Reshaping a nanobody against a flavin reductase-like protein

The target is a bacterial protein containing a flavin reductase-like domain. Its binding site spans an N-terminal helix, a second helix with the loop that follows it, and neighboring strands.

Target sequence: MADFDDRAFRAALGQFCTGVVIATGTLDGEPAGFAAQSFSSLSLDPPLVMLCPAKSSTSWPKLRDSGAFCINILGENQRAVCDLFAQSGIDKFGGLDWRPGVTGSPVLSDVIAYIDCDLEQEHDAGDHTIAVGRVRDLQIVQPEQTPLLFFRGGYGRFDATA

Starting nanobody: EVQLVESGGGLVQPGGSLRLSCAASGFTFSDYYMSWVRQAPGKGLEWIGRISNDGDAVYNPSLESLVTISRDNSKNTLYLQMNSLRAEDTATYYCARYVFEEFFSSYYKGKMVWGQGTTVTVSS

A model of the two together, with the target as the first chain:
């Protein structure tokens, strides 16, 4: 039995700084997406990445059922995009510029990079799943931009000289 | 129980201003980010913005020049100031307790909680 509560667990996880991604997909012509920290590289050969969506997500089933997802890596000036996609039940795409990638999944404008994937596997893992994506296309769109970071429950920015 | 109650809606002329309030109870208000959303007739929910527990606000870029979100943690109250209102701003406005869904290291967990909404009509 764990000797810590949920708040302690989240606080400890918050010491691991991450970037921020928007995972996007298109189901039956309708775009969907959500903001996440749980993105990671997984394999070089074959080229795989992973994402850990919640079983309670209202967005992930749409991406899963489409069979694909695109990872959109956000830049430091895209806090509003992250906040938009971090919510459920709202219109996320009506005010955004985006285009379909090779899988049909939305590539959002002005992101640092995107990684467009087929959904290869999904593994049960408690109240989340592990979604494995096989990379079909990728591009560094803005190589001079710095990432939007998430650290200790808030946004941060990268400073290479510090 | 967690409750959010919006107020301050009503009829306002084009070009006018209005301040909405949201009274929060049943939780430690100062620990949570809060947000405003709206729903125009026949439309989906549109995000207006959110404010951190210490007052840092982020807005929907399409609305940034028209709105200001503030909070008074001593009164457990969230505010939305709207200026230069247009007919297309006619909507039901909701406050919500903000959570970063899919963020494991978010300091605040729990479900998003919504108020009942307050209606703003912009009309001559």
């Amino acid at each position: 039995m764990a000797d810590f509560d949920d708040r302690a667990f989240r606080a400890a996880l918050g010491q691991f700084c991450t970037g921020v991604v928007i995972a996007t997909g298109t189901l039956d012509g309708e775009p969907a997406g959500f903001a996440a920290q749980s993105f990671s590289s997984l394999s070089l050969d074959p080229p795989l990445v992973m994402l850990c969506p919640a079983k309670s997500s209202t967005s992930w089933p749409k991406l899963r059922d489409s069979g694909a997802f695109c990872i959109n890596i956000l830049g430091e000036n895209q806090r509003a995009v992250c906040d938009l996609f971090a919510q459920s039940g709202i219109d996320k795409f009506g005010g955004l510029d985006w285009r379909p990638g090779v899988t049909g999944s939305p590539v959002l404008s002005d992101v640092i990079a995107y990684i467009d994937c087929d959904l290869e596997q999904e593994h049960d893992a408690g109240d989340h799943t592990i979604a494995v994506g096989r990379v079909r296309d990728l591009q560094i769109v803005q190589p001079e931009q710095t990432p939007l970071l998430f650290f200790r429950g808030g946004y941060g920015r990268f400073d290479a000289t510090a | 129980e967690v409750q959010l109650v919006e107020s301050g809606g009503g009829l306002v002329q084009p070009g006018g201003s209005l301040r909405l309030s949201c009274a929060a109870s049943g939780f430690t208000f100062s620990d949570y980010y809060m947000s405003w959303v709206r729903q125009a007739p026949g439309k989906g929910l549109e995000w207006i913005g959110r404010i951190s527990n210490d007052g840092d606000a982020v807005y929907n870029p399409s609305l940034e020049s028209l709105v200001t979100i503030s909070r008074d943690n001593s009164k457990n109250t969230l505010y939305l100031q709207m200026n230069s209102l247009r007919a297309e701003d006619t909507a039901t406005y909701y406050c919500a307790r903000y959570v970063f869904e899919e963020f494991f290291s978010s300091y605040y967990k729990g479900k998003m909680v919504w108020g009942q909404g307050t209606t703003v009509t912009v009309s001559s």

Every structure here, like every gain or loss, is a computational estimate rather than a measurement. Numbering is sequential along each chain, and residues belong to the nanobody unless marked as the target's.

At the start, CDR3 residues Phe103 and Phe104 lie against the target's strands and N-terminal helix, while Arg50 and Tyr98 engage target Asp83. Each round alters the working design, the best so far.

What does glycine in place of Glu102 do in CDR3? Predicted affinity is higher. The glutamate rests against target Phe34, Ala36, Pro53 and Ala54, whereas glycine only brushes target Ala35. Burying a charge among these nonpolar groups may cost more than the contacts return, or glycine may let the loop bend more easily. Gly102 is carried forward.

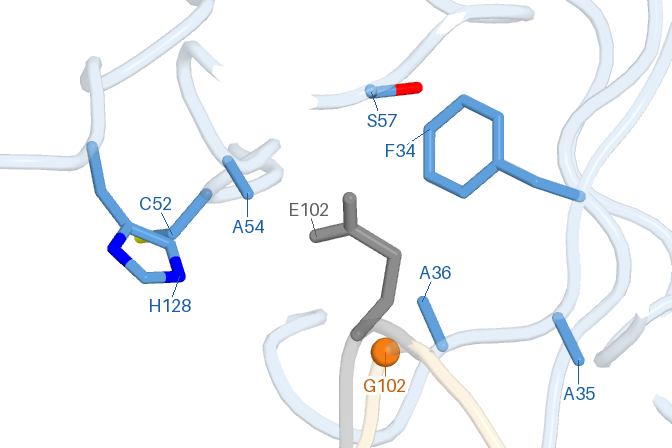
Glycine (orange) in place of Glu102 (gray), with target residues including Phe34, Ala36 and Ala54 in blue. Only one of the repeated predictions is pictured each time, with dashes for its possible hydrogen bonds; a bond that most other predictions lack is treated as absent in the text.

How does histidine in place of Tyr59 fare in CDR2? It ranks lower, so tyrosine stays. Tyrosine merely grazes target Ala80 and histidine makes no lasting contact, leaving the loss largely unexplained.

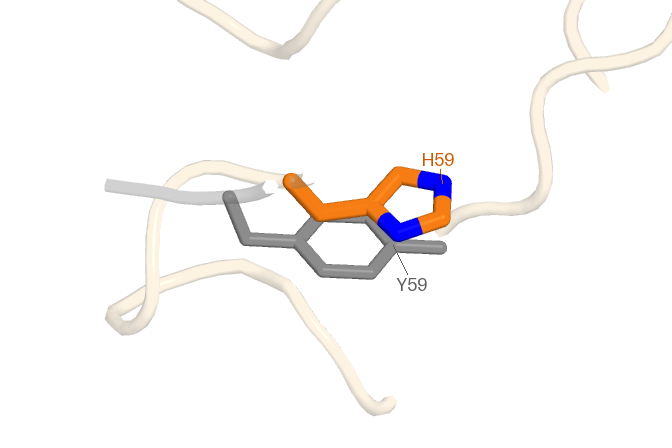
Histidine in place of Tyr59, with no target residue near enough to draw.

What follows from phenylalanine in place of Asp56, glutamate in place of Tyr98 and valine in place of Gly102? The set is predicted to be very damaging and is dropped. No reliable pose emerges. Asp56 can no longer pair with target Arg79, and Glu98 would bring a negative charge toward target Asp83, to which tyrosine hydrogen-bonds.

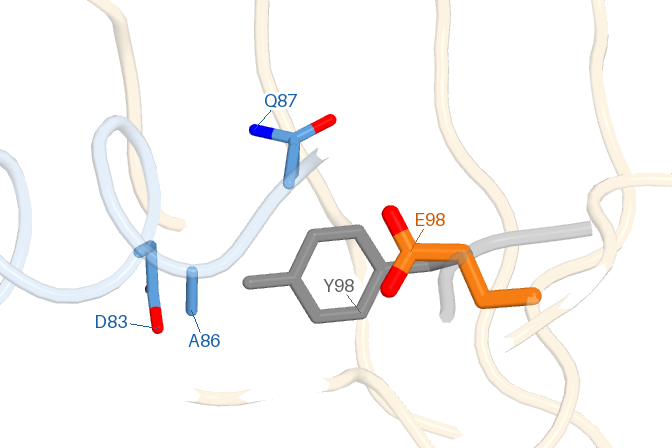
Glutamate in place of Tyr98, overlaid on the earlier pose beside target Asp83 and Gln87.

What about leucine in place of each of Arg50, Gly102 and Phe104? Predicted affinity is far lower, with no dependable pose, and the working design stands. Leucine cannot reproduce the arginine's salt bridge to target Asp83 and may cover target Leu13 and His128 less well than Phe104.

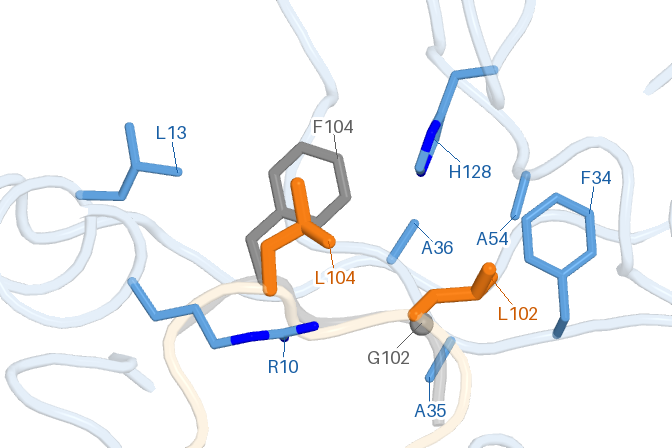
Leucines in place of Phe104 and Gly102, near target Leu13, Ala35 and His128.

How do arginine in place of Val58, asparagine in place of Tyr98 and threonine in place of Phe104 perform? They are expected to hurt badly and are discarded. The pose is uncertain, but Arg58 could repel target Arg79, and two aromatic rings that supply packing are gone.

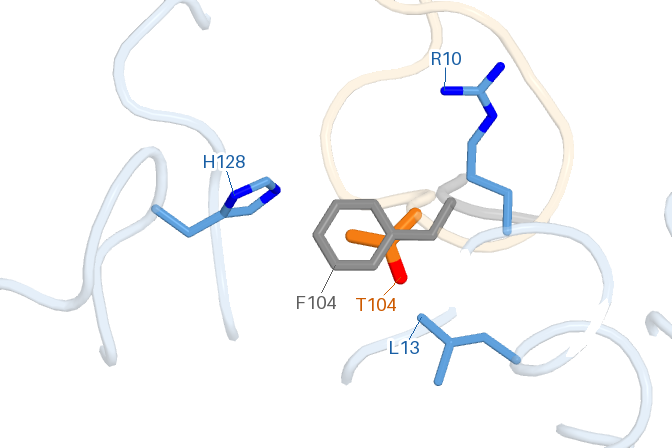
Threonine in place of Phe104, near target Arg10, Leu13 and His128.

What happens in CDR3 with proline in place of Val99, leucine in place of Phe103 and tryptophan in place of Phe104? The nanobody is predicted to bind more tightly, and all three are kept. Proline settles against target Gln87, which valine only skims. Leucine retains contact with target Gln37, Cys82 and Phe150 while giving up target Val20, Ala35 and Ala36. Tryptophan stays on target Leu13 and gains hydrogen bonds with target Ser38 and, through its backbone, target Gln37. Elsewhere, Ser35 now bonds to target Gln87. The loop may sit better overall, though no single replacement can take the credit.

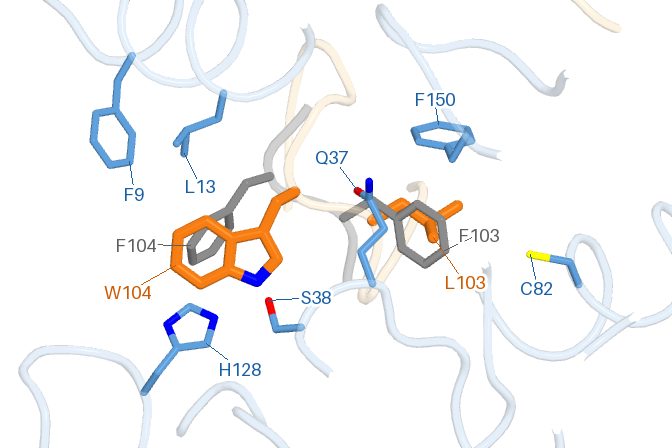
Leucine in place of Phe103 and tryptophan in place of Phe104, among target Leu13, Gln37, Ser38 and Phe150.

Where do tyrosine in place of Val58, leucine in place of Tyr98 and glutamate in place of Gly102 lead? This variant ranks far lower and is set aside. It cannot be placed reliably. Leucine lacks the hydroxyl that bonds to the backbone of target Asp83, and glutamate at 102 has already compared poorly with glycine.

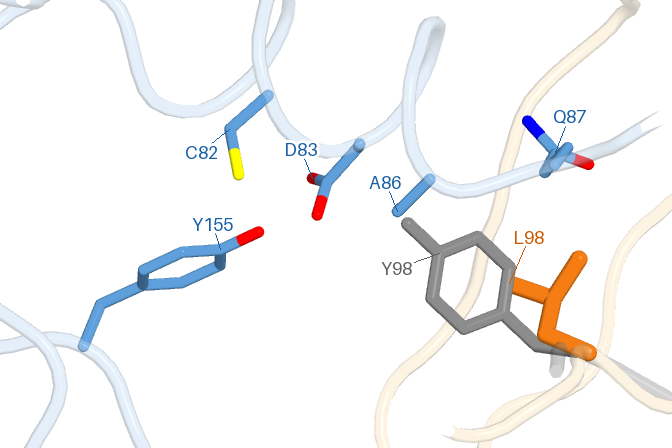
Leucine in place of Tyr98, overlaid on the earlier pose near target Asp83 and Gln87.

What comes of asparagine in place of Leu103, threonine in place of Ser105 and threonine in place of Tyr108? Binding is predicted to be much weaker, so none is retained. Asparagine leaves target Cys82 and Phe150 to hydrogen-bond with target Gln37, Ser38 and Cys52, while Glu101, Gly102 and Trp104 each lose a hydrogen bond. Thr105 meets target Leu13 but lacks serine's side-chain bond to target Gln37; position 108 has no stable contact either way. The new polar bonds apparently fail to repay the disruption.

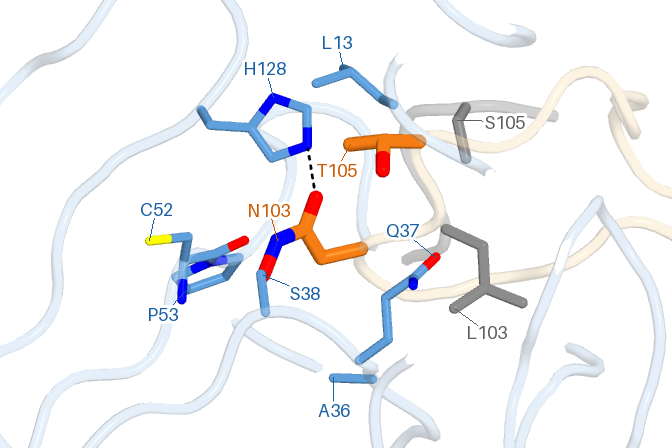
Asparagine in place of Leu103 and threonine in place of Ser105 near target Gln37 and Ser38, with the old binder overlaid on the new pose.

What is the effect of valine in place of Pro99, glutamate in place of Gly102 and glutamine in place of Met112? Predicted affinity is much lower, and the working design is unchanged. Positions 99 and 112 both stop packing against target Gln87. Glutamate recovers its original contacts around target Ala54, a reminder that added contact need not be favorable.

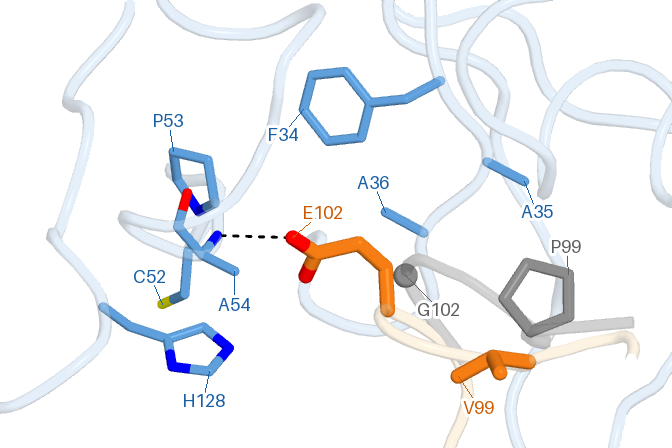
Glutamate in place of Gly102 and valine in place of Pro99, with target Phe34, Pro53 and Ala54.

How about tyrosine in place of Ser35, arginine in place of Val58 and glutamine in place of Ser106? Together they are predicted to be highly damaging and are rejected. Without a trustworthy pose, one can only infer that larger side chains crowd the surface near target Gln87, Ala80 and Arg10, respectively.

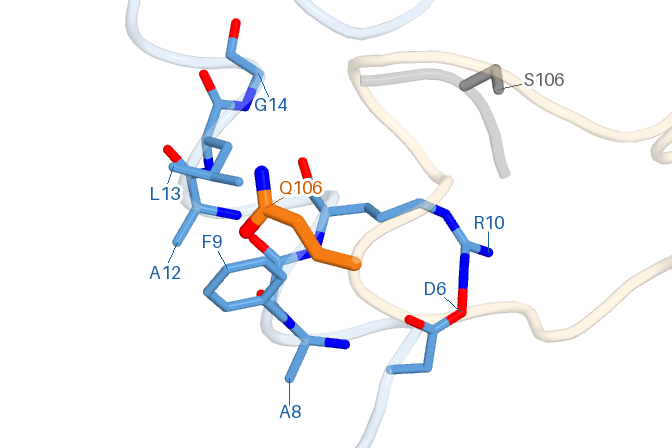
Glutamine in place of Ser106, overlaid on the earlier pose near target Arg10 and Leu13.

What does phenylalanine in place of Gly102 do? It is expected to hurt greatly, so glycine remains. The pose shifts: the ring lies on target Phe150 and Gly153, and backbone bonds from position 102 to target Gln37 and from Glu101 to target Ala86 disappear. The earlier arrangement seems unable to accommodate the ring.

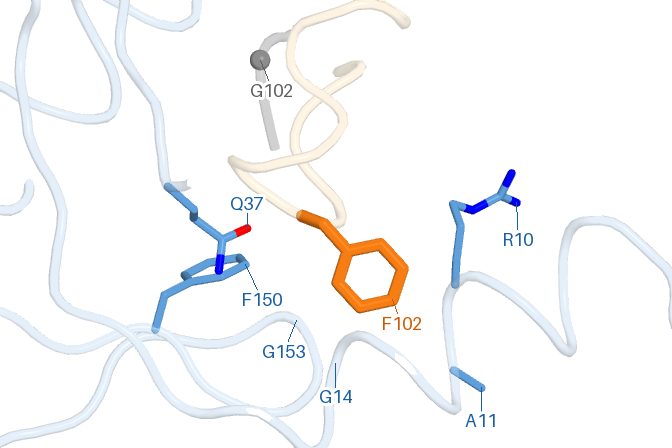
Phenylalanine in place of Gly102 near target Phe150 and Gly153, with the old binder overlaid on the new pose.

How does histidine in place of Ser106 perform? It ranks far lower and is not adopted in this round. Serine's backbone bonds to target Arg10, while the variant has no credible pose. Histidine could offer the same backbone bond, so that contact alone does not explain the loss.

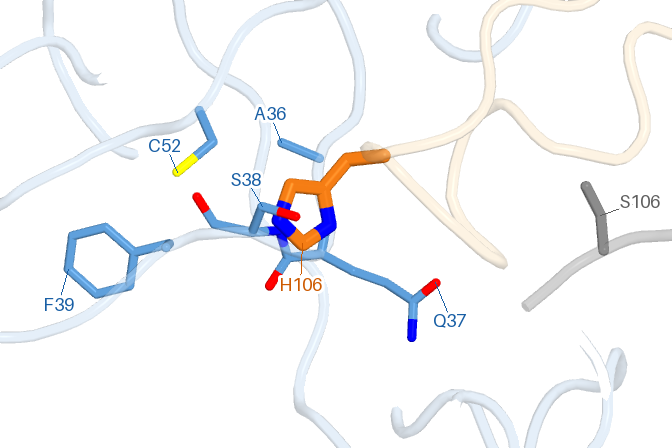
Histidine in place of Ser106, overlaid on the earlier pose near target Gln37 and Ser38.

What happens with leucine in place of Glu101? The variant is predicted to bind far more weakly and is dropped. Its placement is unresolved. Glutamate lies against target Ala86 and hydrogen-bonds to target Ser88, so losing that polar link is a plausible cause.

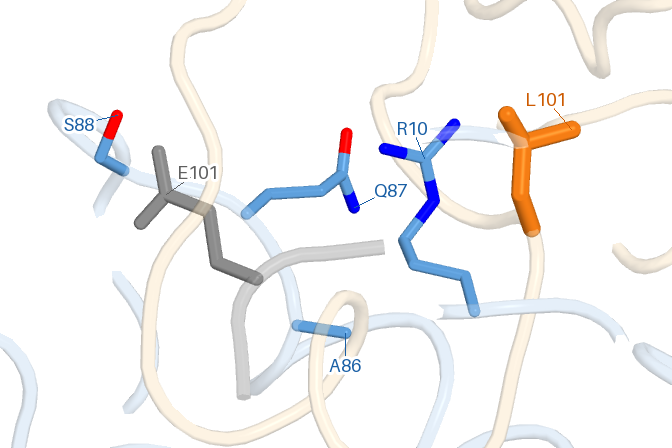
Leucine in place of Glu101, overlaid on the earlier pose beside target Ala86 and Ser88.

What results from tryptophan in place of Val58, asparagine in place of Leu103 and tyrosine in place of Trp104? The combination ranks much lower and is discarded. No firm pose is found. Trp58 may crowd target Ala80, Asn103 brings polarity to a nonpolar patch, and Tyr104 may not reproduce tryptophan's fit at target Leu13 and Ser38.

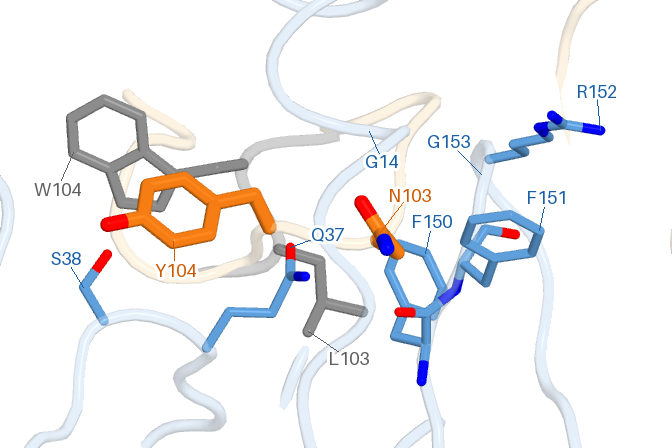
Asparagine in place of Leu103 and tyrosine in place of Trp104, overlaid on the earlier pose near target Gln37 and Phe150.

How do glutamine in place of both Ser35 and Leu103 and methionine in place of Ser105 fare? Predicted affinity is again far lower, and none is kept. The pose is doubtful, but the serines' bonds to target Gln87 and Gln37 are at risk, as is leucine's hydrophobic packing.

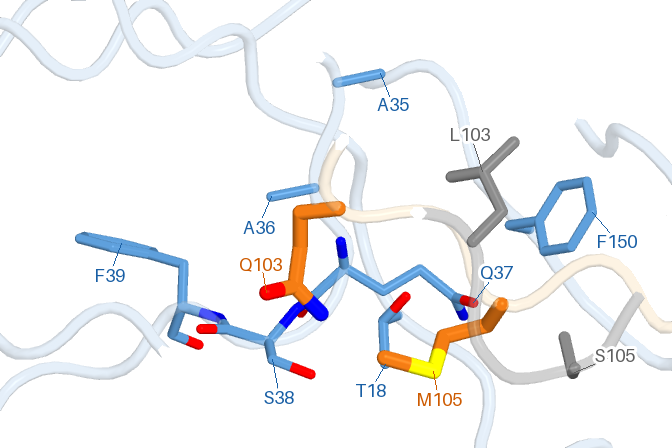
Glutamine in place of Leu103 and methionine in place of Ser105, overlaid on the earlier pose near target Gln37 and Phe150.

What follows from isoleucine in place of Val58, histidine in place of Ser106 and tyrosine in place of Lys109? The set is predicted to be advantageous and joins the working design. Isoleucine extends valine's contact with target Ala80 to target Arg79 and Tyr155. Histidine rests on target Arg7 and Ala11, and tyrosine on target Arg10, where lysine makes no steady contact. This packing may outweigh the hydrogen bonds lost with target Gln37 and Ser38. Since His106 alone is predicted to be very damaging, its effect appears to depend on its companions.

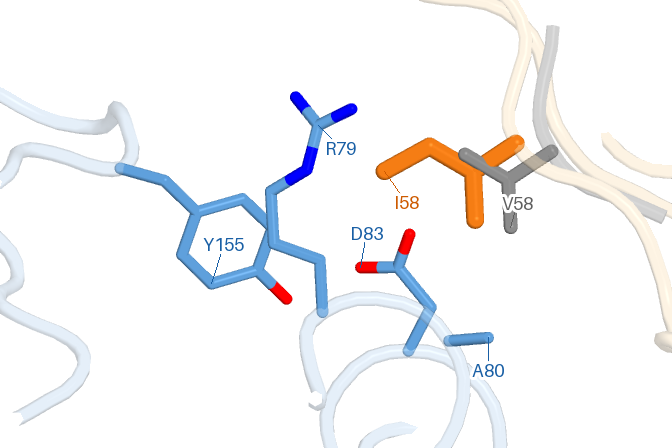
Isoleucine in place of Val58, beside target Arg79, Ala80 and Tyr155.

What about alanine in place of Tyr33, lysine in place of Arg50 and serine in place of Tyr98? They are expected to hurt severely and are rejected. No convincing pose remains. Tyr33 only brushes target Gly153, but the other two hold target Asp83. Lysine keeps the charge without arginine's geometry, and serine is probably too short to reach.

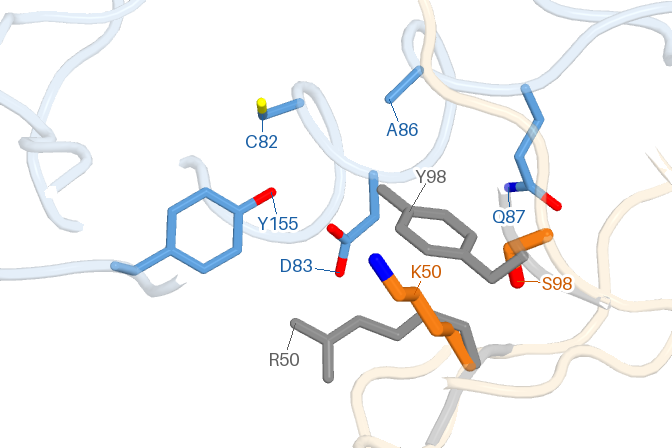
Lysine in place of Arg50 and serine in place of Tyr98, overlaid on the earlier pose near target Asp83 and Gln87.

The best design overall carries Ile58, Pro99, Gly102, Leu103, Trp104, His106 and Tyr109. It ranks far higher than the start, with a confidently predicted interface.

Final nanobody: EVQLVESGGGLVQPGGSLRLSCAASGFTFSDYYMSWVRQAPGKGLEWIGRISNDGDAIYNPSLESLVTISRDNSKNTLYLQMNSLRAEDTATYYCARYPFEGLWSHYYYGKMVWGQGTTVTVSS

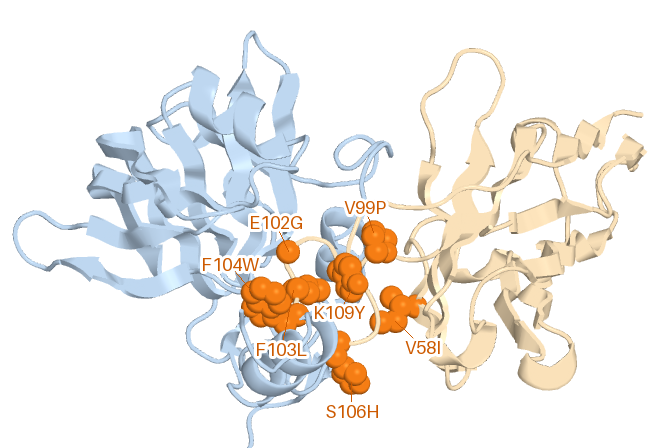
The final complex, with the target pale blue, the nanobody pale orange and changed side chains as orange spheres.

The predictions favor a binder that holds target Asp83 with Arg50 and Tyr98, reaches target Ser88 with Glu101, and covers target Ile90 with hydrophobic framework residues Val37, Leu45, Trp47 and Trp114. They favor glycine at 102 and, as a group, proline at 99, leucine at 103 and tryptophan at 104. Isoleucine at 58 is favored together with rings at 106 and 109 against the target's N-terminal helix.

They disfavor glutamate or phenylalanine at 102, leucine at 101, histidine at 59 and histidine introduced alone at 106. On the weaker evidence of combined replacements, they also argue against disturbing the partners of target Asp83, making 103 polar, enlarging Ser35, or putting arginine or an aromatic ring at 58.